# Minibinder variants against a Staphylococcus pathogenicity island protein

Target sequence: MKKQKFKRLAIDLLQKIEGEGMIIEYIDNTIWFHHSHDNYKEGMASIYMFNNTHKDTEILARYEQAKKVIAGERLVCDE

Starting binder, 89 residues: GVGPSPFKTKEEALAFMKDLLKKEYNANVKDATVEAEPADGDPDAIIFKGVLYDEDGMAWAVEIRGRKVAVQESSSTEDEWYKVEDVLQ

A model of the two together, with the target as the first chain:
């Protein structure tokens, strides 16, 4: 994905976070999404978007998953 | 919370991340970026976050949170968790 468009996904996710225990980071052309919640086995679960190795369809699918988690519609590990 | 880190520097954390990926996944790291940050204002609770690239073209996210480690390969959707002591044995 073009870097400017990819960074806009990170910014959009950040603007949507209102709940507790959610972190978004941008590290080395990678979007990191973390959700801390007692329902996770280890107390935290992650969604990564690797712009160097993921196809655009994979990035967008993970972005949509992250949006649903932020909205409280599901957990990271739900199908 | 995040407990005390067994690593003091990005370099120590990176060496551990490479060792973990080699031992558990037979992955040879060729390029990496590592960041270090304190957890919630505790200077002893250092979190290390790595984006690593292997010789087969896969990317890895590795996060060291005190003595726990989360690993995810770019083709995976799930974190795999390790204890630092189990990797170092």
């Amino acid at each position: 994905m073009k870097k400017q468009k990819f960074k806009r996904l990170a910014i959009d996710l950040l603007q949507k976070i209102e709940g507790e225990g959610m972190i978004i980071e941008y590290i080395d052309n990678t979007i990191w999404f973390h959700h801390s919640h007692d329902n996770y086995k280890e107390g935290m679960a992650s969604i990564y978007m690797f712009n160097n190795t993921h196809k655009d369809t994979e990035i967008l699918a993970r972005y949509e998953q992250a949006k649903k988690v932020i909205a409280g519609e599901r957990l990271v590990c739900d199908e | 919370g995040v407990g005390p880190s067994p690593f003091k520097t990005k370099e120590e954390a990176l060496a551990f991340m490479k060792d973990l990926l080699k031992k558990e996944y037979n992955a040879n790291v060729k390029d990496a970026t590592v960041e270090a940050e304190p957890a919630d204002g505790d200077p002893d609770a250092i979190i290390f976050k790595g984006v690593l690239y292997d010789e087969d073209g896969m990317a890895w996210a590795v996060e060291i949170r005190g003595r726990k480690v989360a690993v995810q390969e770019s083709s995976s959707t799930e974190d795999e968790w390790y204890k630092v002591e189990d990797v170092l044995q």

The site lies mainly on the target's strands, where Ile27, Trp32, Met44, Tyr48 and Phe50 offer nonpolar surface, accompanied by polar Glu25, His34 and Ser46. Target loops contribute Asp28, Glu42 and Asn52 to His54, and a helix adds Arg62.

All structures and effects on binding are computed estimates, untested by experiment. Each mutant is compared with the template, the best design so far.

## Mutant 1

Is changing binder alanine 61 to tyrosine a downgrade from the template?

Result: Yes, a predicted downgrade. Ala61, on strand 3, nestles against the target's Trp32, Tyr48 and Phe50. The mutant has no reliable modelled placement, perhaps because another ring cannot fit there.

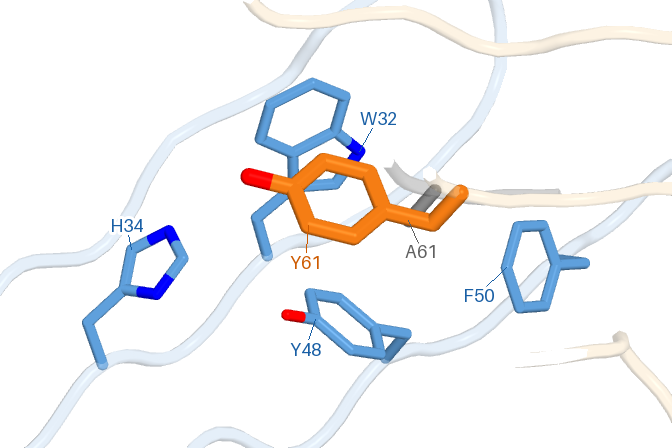
Alanine 61 to tyrosine near target Trp32, Tyr48 and Phe50, with the old side chain gray, the new orange and the target's residues blue. In every panel, a dashed line is a polar contact in that particular model; the discussion ignores those that don't recur across predictions.

## Mutant 2

With alanine 61 changed to glutamate, how would the binder fare?

Result: Likely worse than the template. No convincing complex emerges. Glutamate probably brings both excess size and a poorly solvated charge into the aromatic patch.

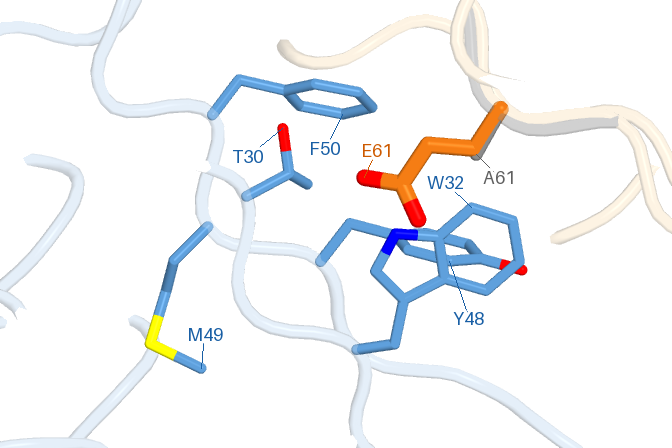
Alanine 61 to glutamate, overlaid on the template's pose, with target Trp32, Tyr48 and Phe50.

## Mutant 3

Would alanine 59 to serine, plus alanine 61 to leucine, help or hurt?

Result: Hurt, by prediction. Both strand 3 alanines touch the target's Phe50, and the mutant's placement is uncertain. Crowding by leucine would fit the other substitutions at 61, but the changes are not separated here.

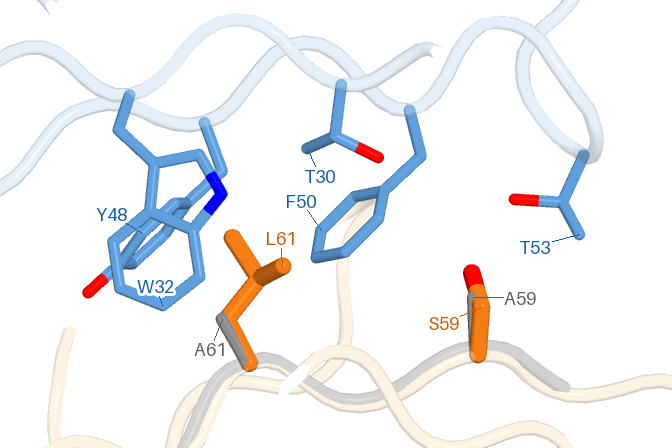
Alanine 59 to serine and alanine 61 to leucine, overlaid on the template's pose, with target Trp32, Phe50 and Thr53.

## Mutant 4

Do glycine 50 to tryptophan and serine 76 to glutamate make binding less effective?

Result: Yes, less effective as modelled, with no dependable pose. In the template, strand 2's Gly50 grazes target Trp32, and loop residue Ser76 makes a backbone hydrogen bond with target Arg62. Added bulk or a disturbed loop could be responsible.

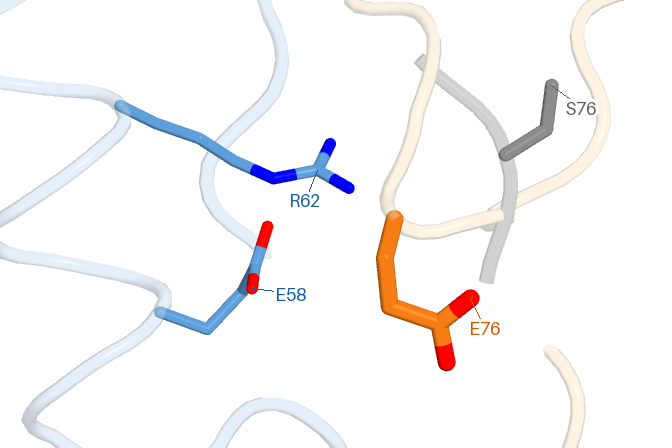
Serine 76 to glutamate, overlaid on the template's pose, with target Glu58 and Arg62.

## Mutant 5

Would threonine 77 to glutamate alter binding?

Result: Yes, it is predicted to weaken. Loop residue Thr77 only brushes the target's Ser46 and Arg62. Such light contact does not explain why the complex becomes uncertain.

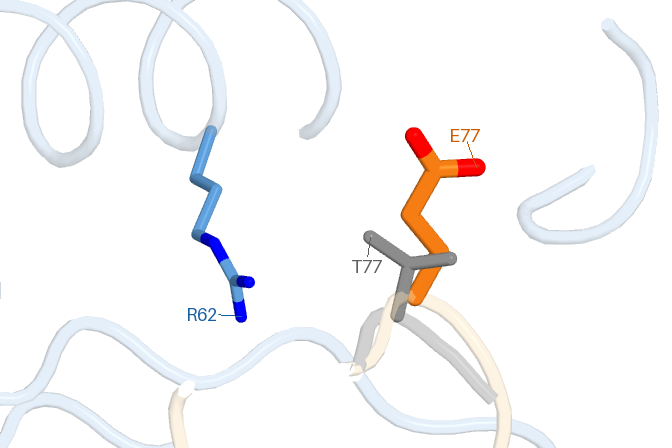
Threonine 77 to glutamate, overlaid on the template's pose, with target Arg62.

## Mutant 6

Should threonine 77 to isoleucine count as a downgrade?

Result: Yes, a computed downgrade, again without a trustworthy pose. Since charged and nonpolar replacements both lose, threonine may support the loop's shape.

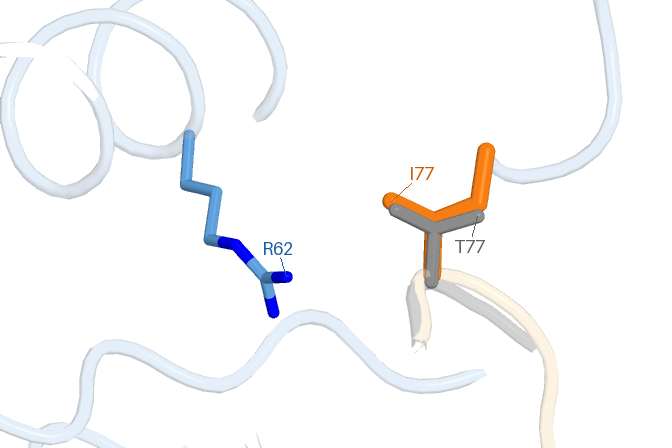
Threonine 77 to isoleucine, overlaid on the template's pose, with target Arg62.

## Mutant 7

How would the binder fare with arginine 65 changed to valine?

Result: Likely worse. Arg65, on strand 3, lies against the target's Met44. Valine may be too short to reach it, although the mutant's contacts are unresolved.

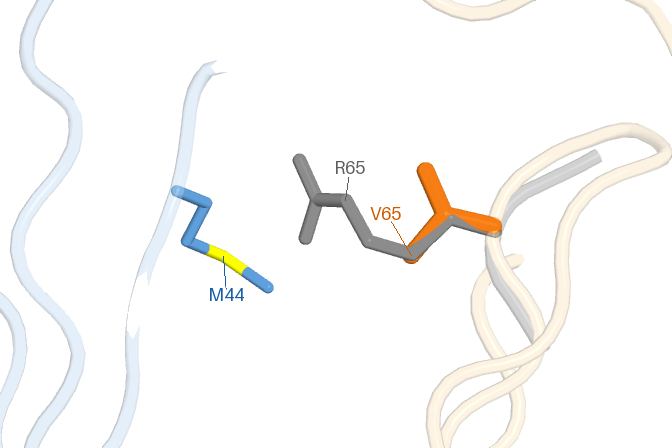
Arginine 65 to valine, overlaid on the template's pose, with target Met44.

## Mutant 8

Would glutamine 72 to glutamate help or hurt?

Result: It is expected to hurt. Gln72, on strand 4, rests on the target's Tyr48 and hydrogen-bonds to its Arg62. Glutamate keeps the shape yet yields no reliable complex, suggesting that a neutral amide suits this spot despite the nearby positive charge.

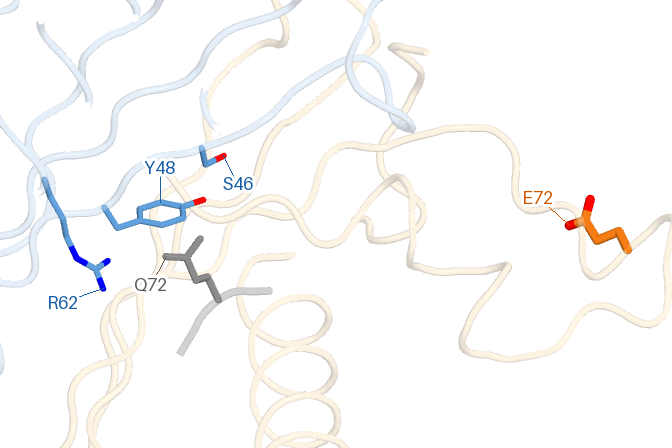
Glutamine 72 to glutamate, overlaid on the template's pose, with target Ser46, Tyr48 and Arg62.

## Mutant 9

Does glutamine 72 to tryptophan make the binder less effective?

Result: Yes, by prediction, and its placement is doubtful. The large ring probably cannot reproduce glutamine's fit and hydrogen bonding beside target Tyr48 and Arg62.

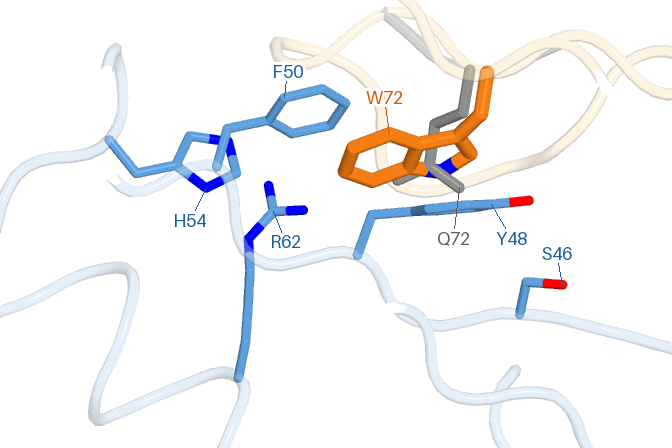
Glutamine 72 to tryptophan, with target Tyr48, Phe50 and Arg62.

## Mutant 10

Would aspartate 79 to glycine leave binding any different?

Result: Yes, weaker in the model, with no settled pose. Loop residue Asp79 hydrogen-bonds to the backbone and side chain of target Ser46. Glycine removes the carboxylate and may also loosen the loop.

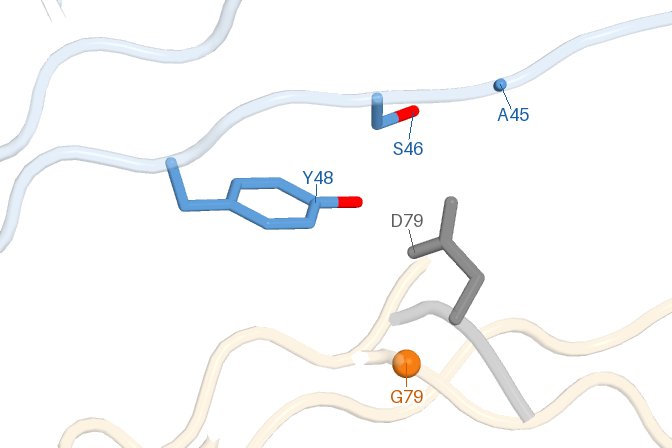
Aspartate 79 to glycine, with target Ala45, Ser46 and Tyr48.

## Mutant 11

Is lysine 49 to tyrosine a downgrade?

Result: No, essentially a lateral move in predicted binding, so lysine stays. On strand 2, tyrosine keeps the packing against target Ile27 and Trp32 but loses the salt bridge to Glu25. Binder Val51 also loses contact with target Asp28. The salt bridge thus appears replaceable.

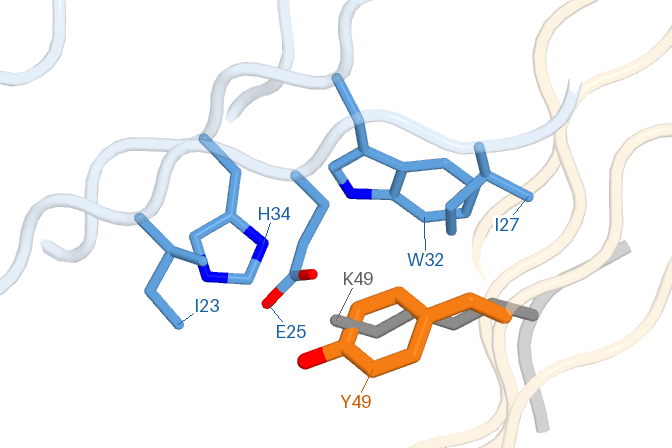
Lysine 49 to tyrosine, with target Glu25, Ile27 and Trp32.

## Mutant 12

Were tryptophan 81 changed to histidine, how would the binder fare?

Result: Likely worse. Trp81, on strand 5, leans on the target's Glu42 and Met44. The mutant cannot be placed reliably, possibly because the smaller, more polar ring covers too little surface.

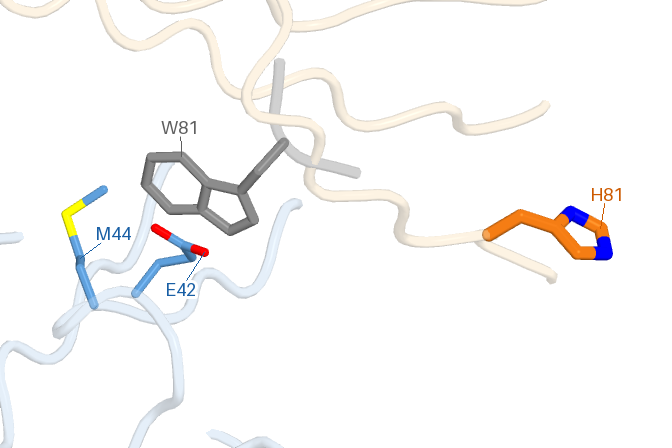
Tryptophan 81 to histidine, overlaid on the template's pose, with target Glu42 and Met44.

## Mutant 13

Would serine 74 to lysine, with tryptophan 81 to arginine, help or hurt?

Result: Hurt, according to the prediction, which finds no clear pose. Loop residue Ser74 touches target Phe50, hydrogen-bonds to Thr53 and makes backbone hydrogen bonds with His54 and Arg62. Lysine may crowd this spot, or losing the Trp81 ring may suffice.

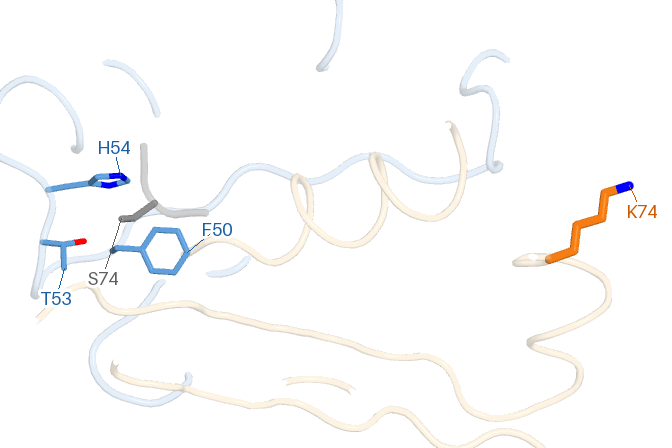
Serine 74 to lysine, overlaid on the template's pose, with target Phe50, Thr53 and His54.

## Mutant 14

Does glutamate 63 to glutamine render the binder less effective?

Result: No, it is predicted to be far more effective, and becomes the template. This strand 3 position keeps its packing on target Trp32 and its hydrogen bond to His34, and adds hydrogen bonds to Ser46 and Tyr48. Binder Ser74 loses its bond to target Thr53.

Unlike a carboxylate, an amide can donate hydrogen bonds as well as accept them. It is probably also easier to bury beside aromatic rings.

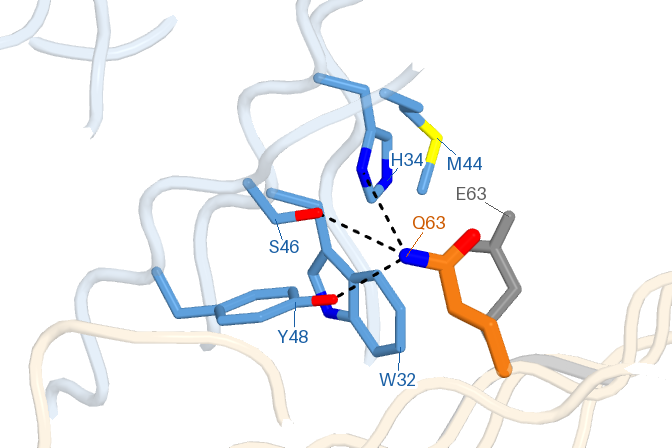
Glutamate 63 to glutamine, with target Trp32, His34, Ser46 and Tyr48.

## Mutant 15

Would glutamate 35 to valine and glutamate 37 to threonine alter binding?

Result: Yes, predicted binding is stronger, and both strand 1 changes carry forward. Val35 packs against target Ile27, which Glu35 hardly reaches. Thr37 makes no lasting contact but removes a negative charge near target Glu25. Better packing, less repulsion or both may explain the gain.

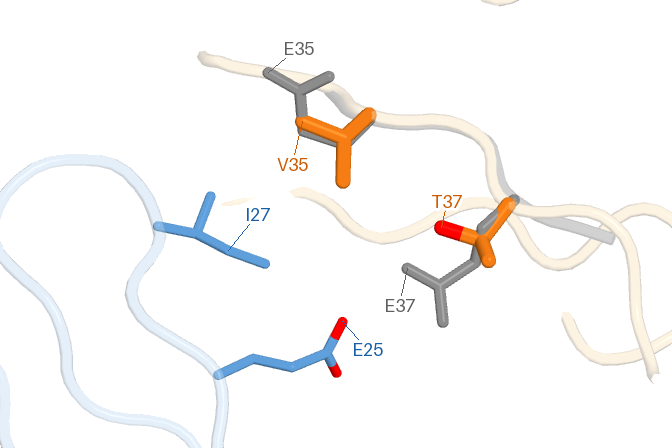
Glutamate 35 to valine and glutamate 37 to threonine, with target Glu25 and Ile27.

## Mutant 16

Should glutamate 73 to serine be considered a downgrade?

Result: No, a predicted upgrade that joins the template. Glu73, on strand 4, has no persistent target contact, and serine only skims target Phe50. Binder Gln63 loses its bond to target Ser46. These contacts do not explain the gain.

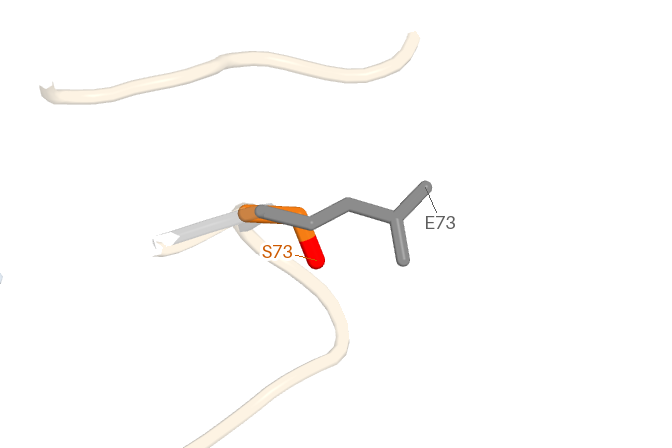
Glutamate 73 to serine, with no target residue close enough to draw.

## Mutant 17

How would the binder fare with alanine 59 to serine alone?

Result: Likely on par with the template, which keeps alanine. Serine still touches target Phe50 and trades packing on Thr53 for a hydrogen bond. Binder Tyr53 gains packing and a hydrogen bond with target Asp28. This tolerance points to leucine as the problem in mutant 3, though the template differs.

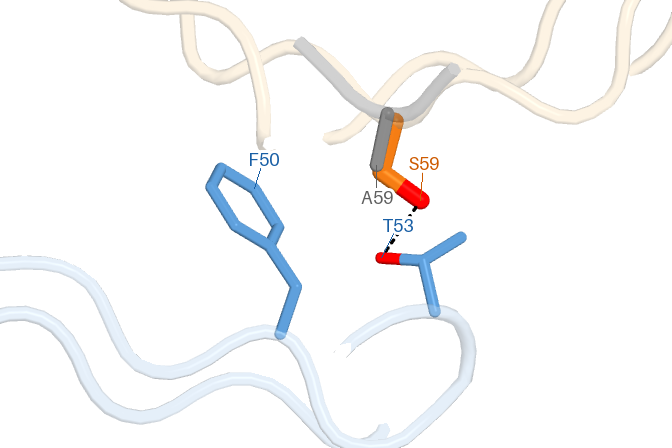
Alanine 59 to serine, with target Phe50 and Thr53.

## Mutant 18

Would alanine 15 to glutamate and valine 62 to isoleucine help or hurt?

Result: Neither, really, as modelled, so the template stands. Position 15, in helix 1, makes no sustained target contact either way, and both residues at 62, on strand 3, merely graze target Trp32.

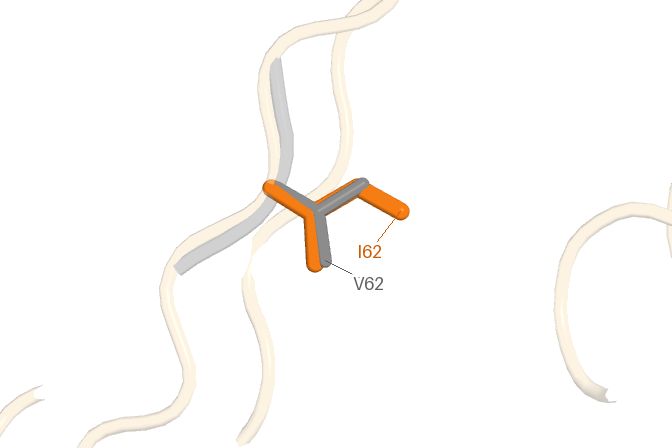
Valine 62 to isoleucine, with no target residue close enough to draw.

## The best design

Mutant 16 is best overall, with far better predicted binding than the start. It carries glutamate 35 to valine, glutamate 37 to threonine, glutamate 63 to glutamine and glutamate 73 to serine.

Final sequence: GVGPSPFKTKEEALAFMKDLLKKEYNANVKDATVVATPADGDPDAIIFKGVLYDEDGMAWAVQIRGRKVAVQSSSSTEDEWYKVEDVLQ

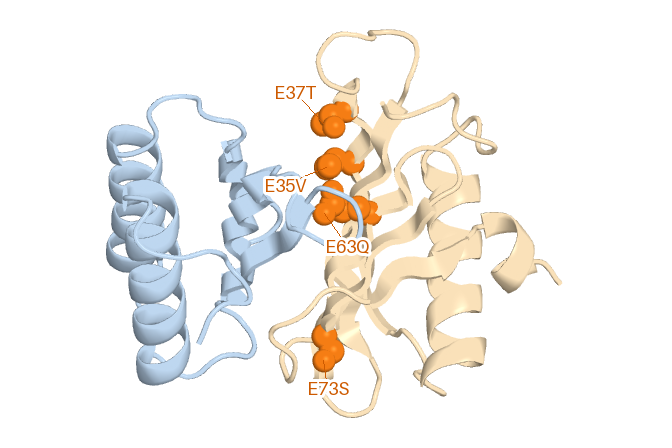
The final complex, target pale blue and binder pale orange, with side chains that differ from the start as orange spheres.

## What this target wants

The predictions favor small Ala61 and neutral, hydrogen-bonding Gln63 and Gln72 against the target's aromatic patch. They also favor nonpolar Val35 on target Ile27, together with uncharged Thr37 in place of an acid near target Glu25.

Around that center, the preferred design keeps long Arg65 and broad Trp81 on target Met44, Asp79 bonded to target Ser46, and small polar loop residues at 74, 76 and 77. Binder position 49 tolerates tyrosine, and 59 tolerates serine.

The predictions disfavor bulk at 61, tryptophan at 72, isoleucine at 77, smaller side chains at 65, 79 and 81, and glutamate at 61, 63, 72, 73 or 77.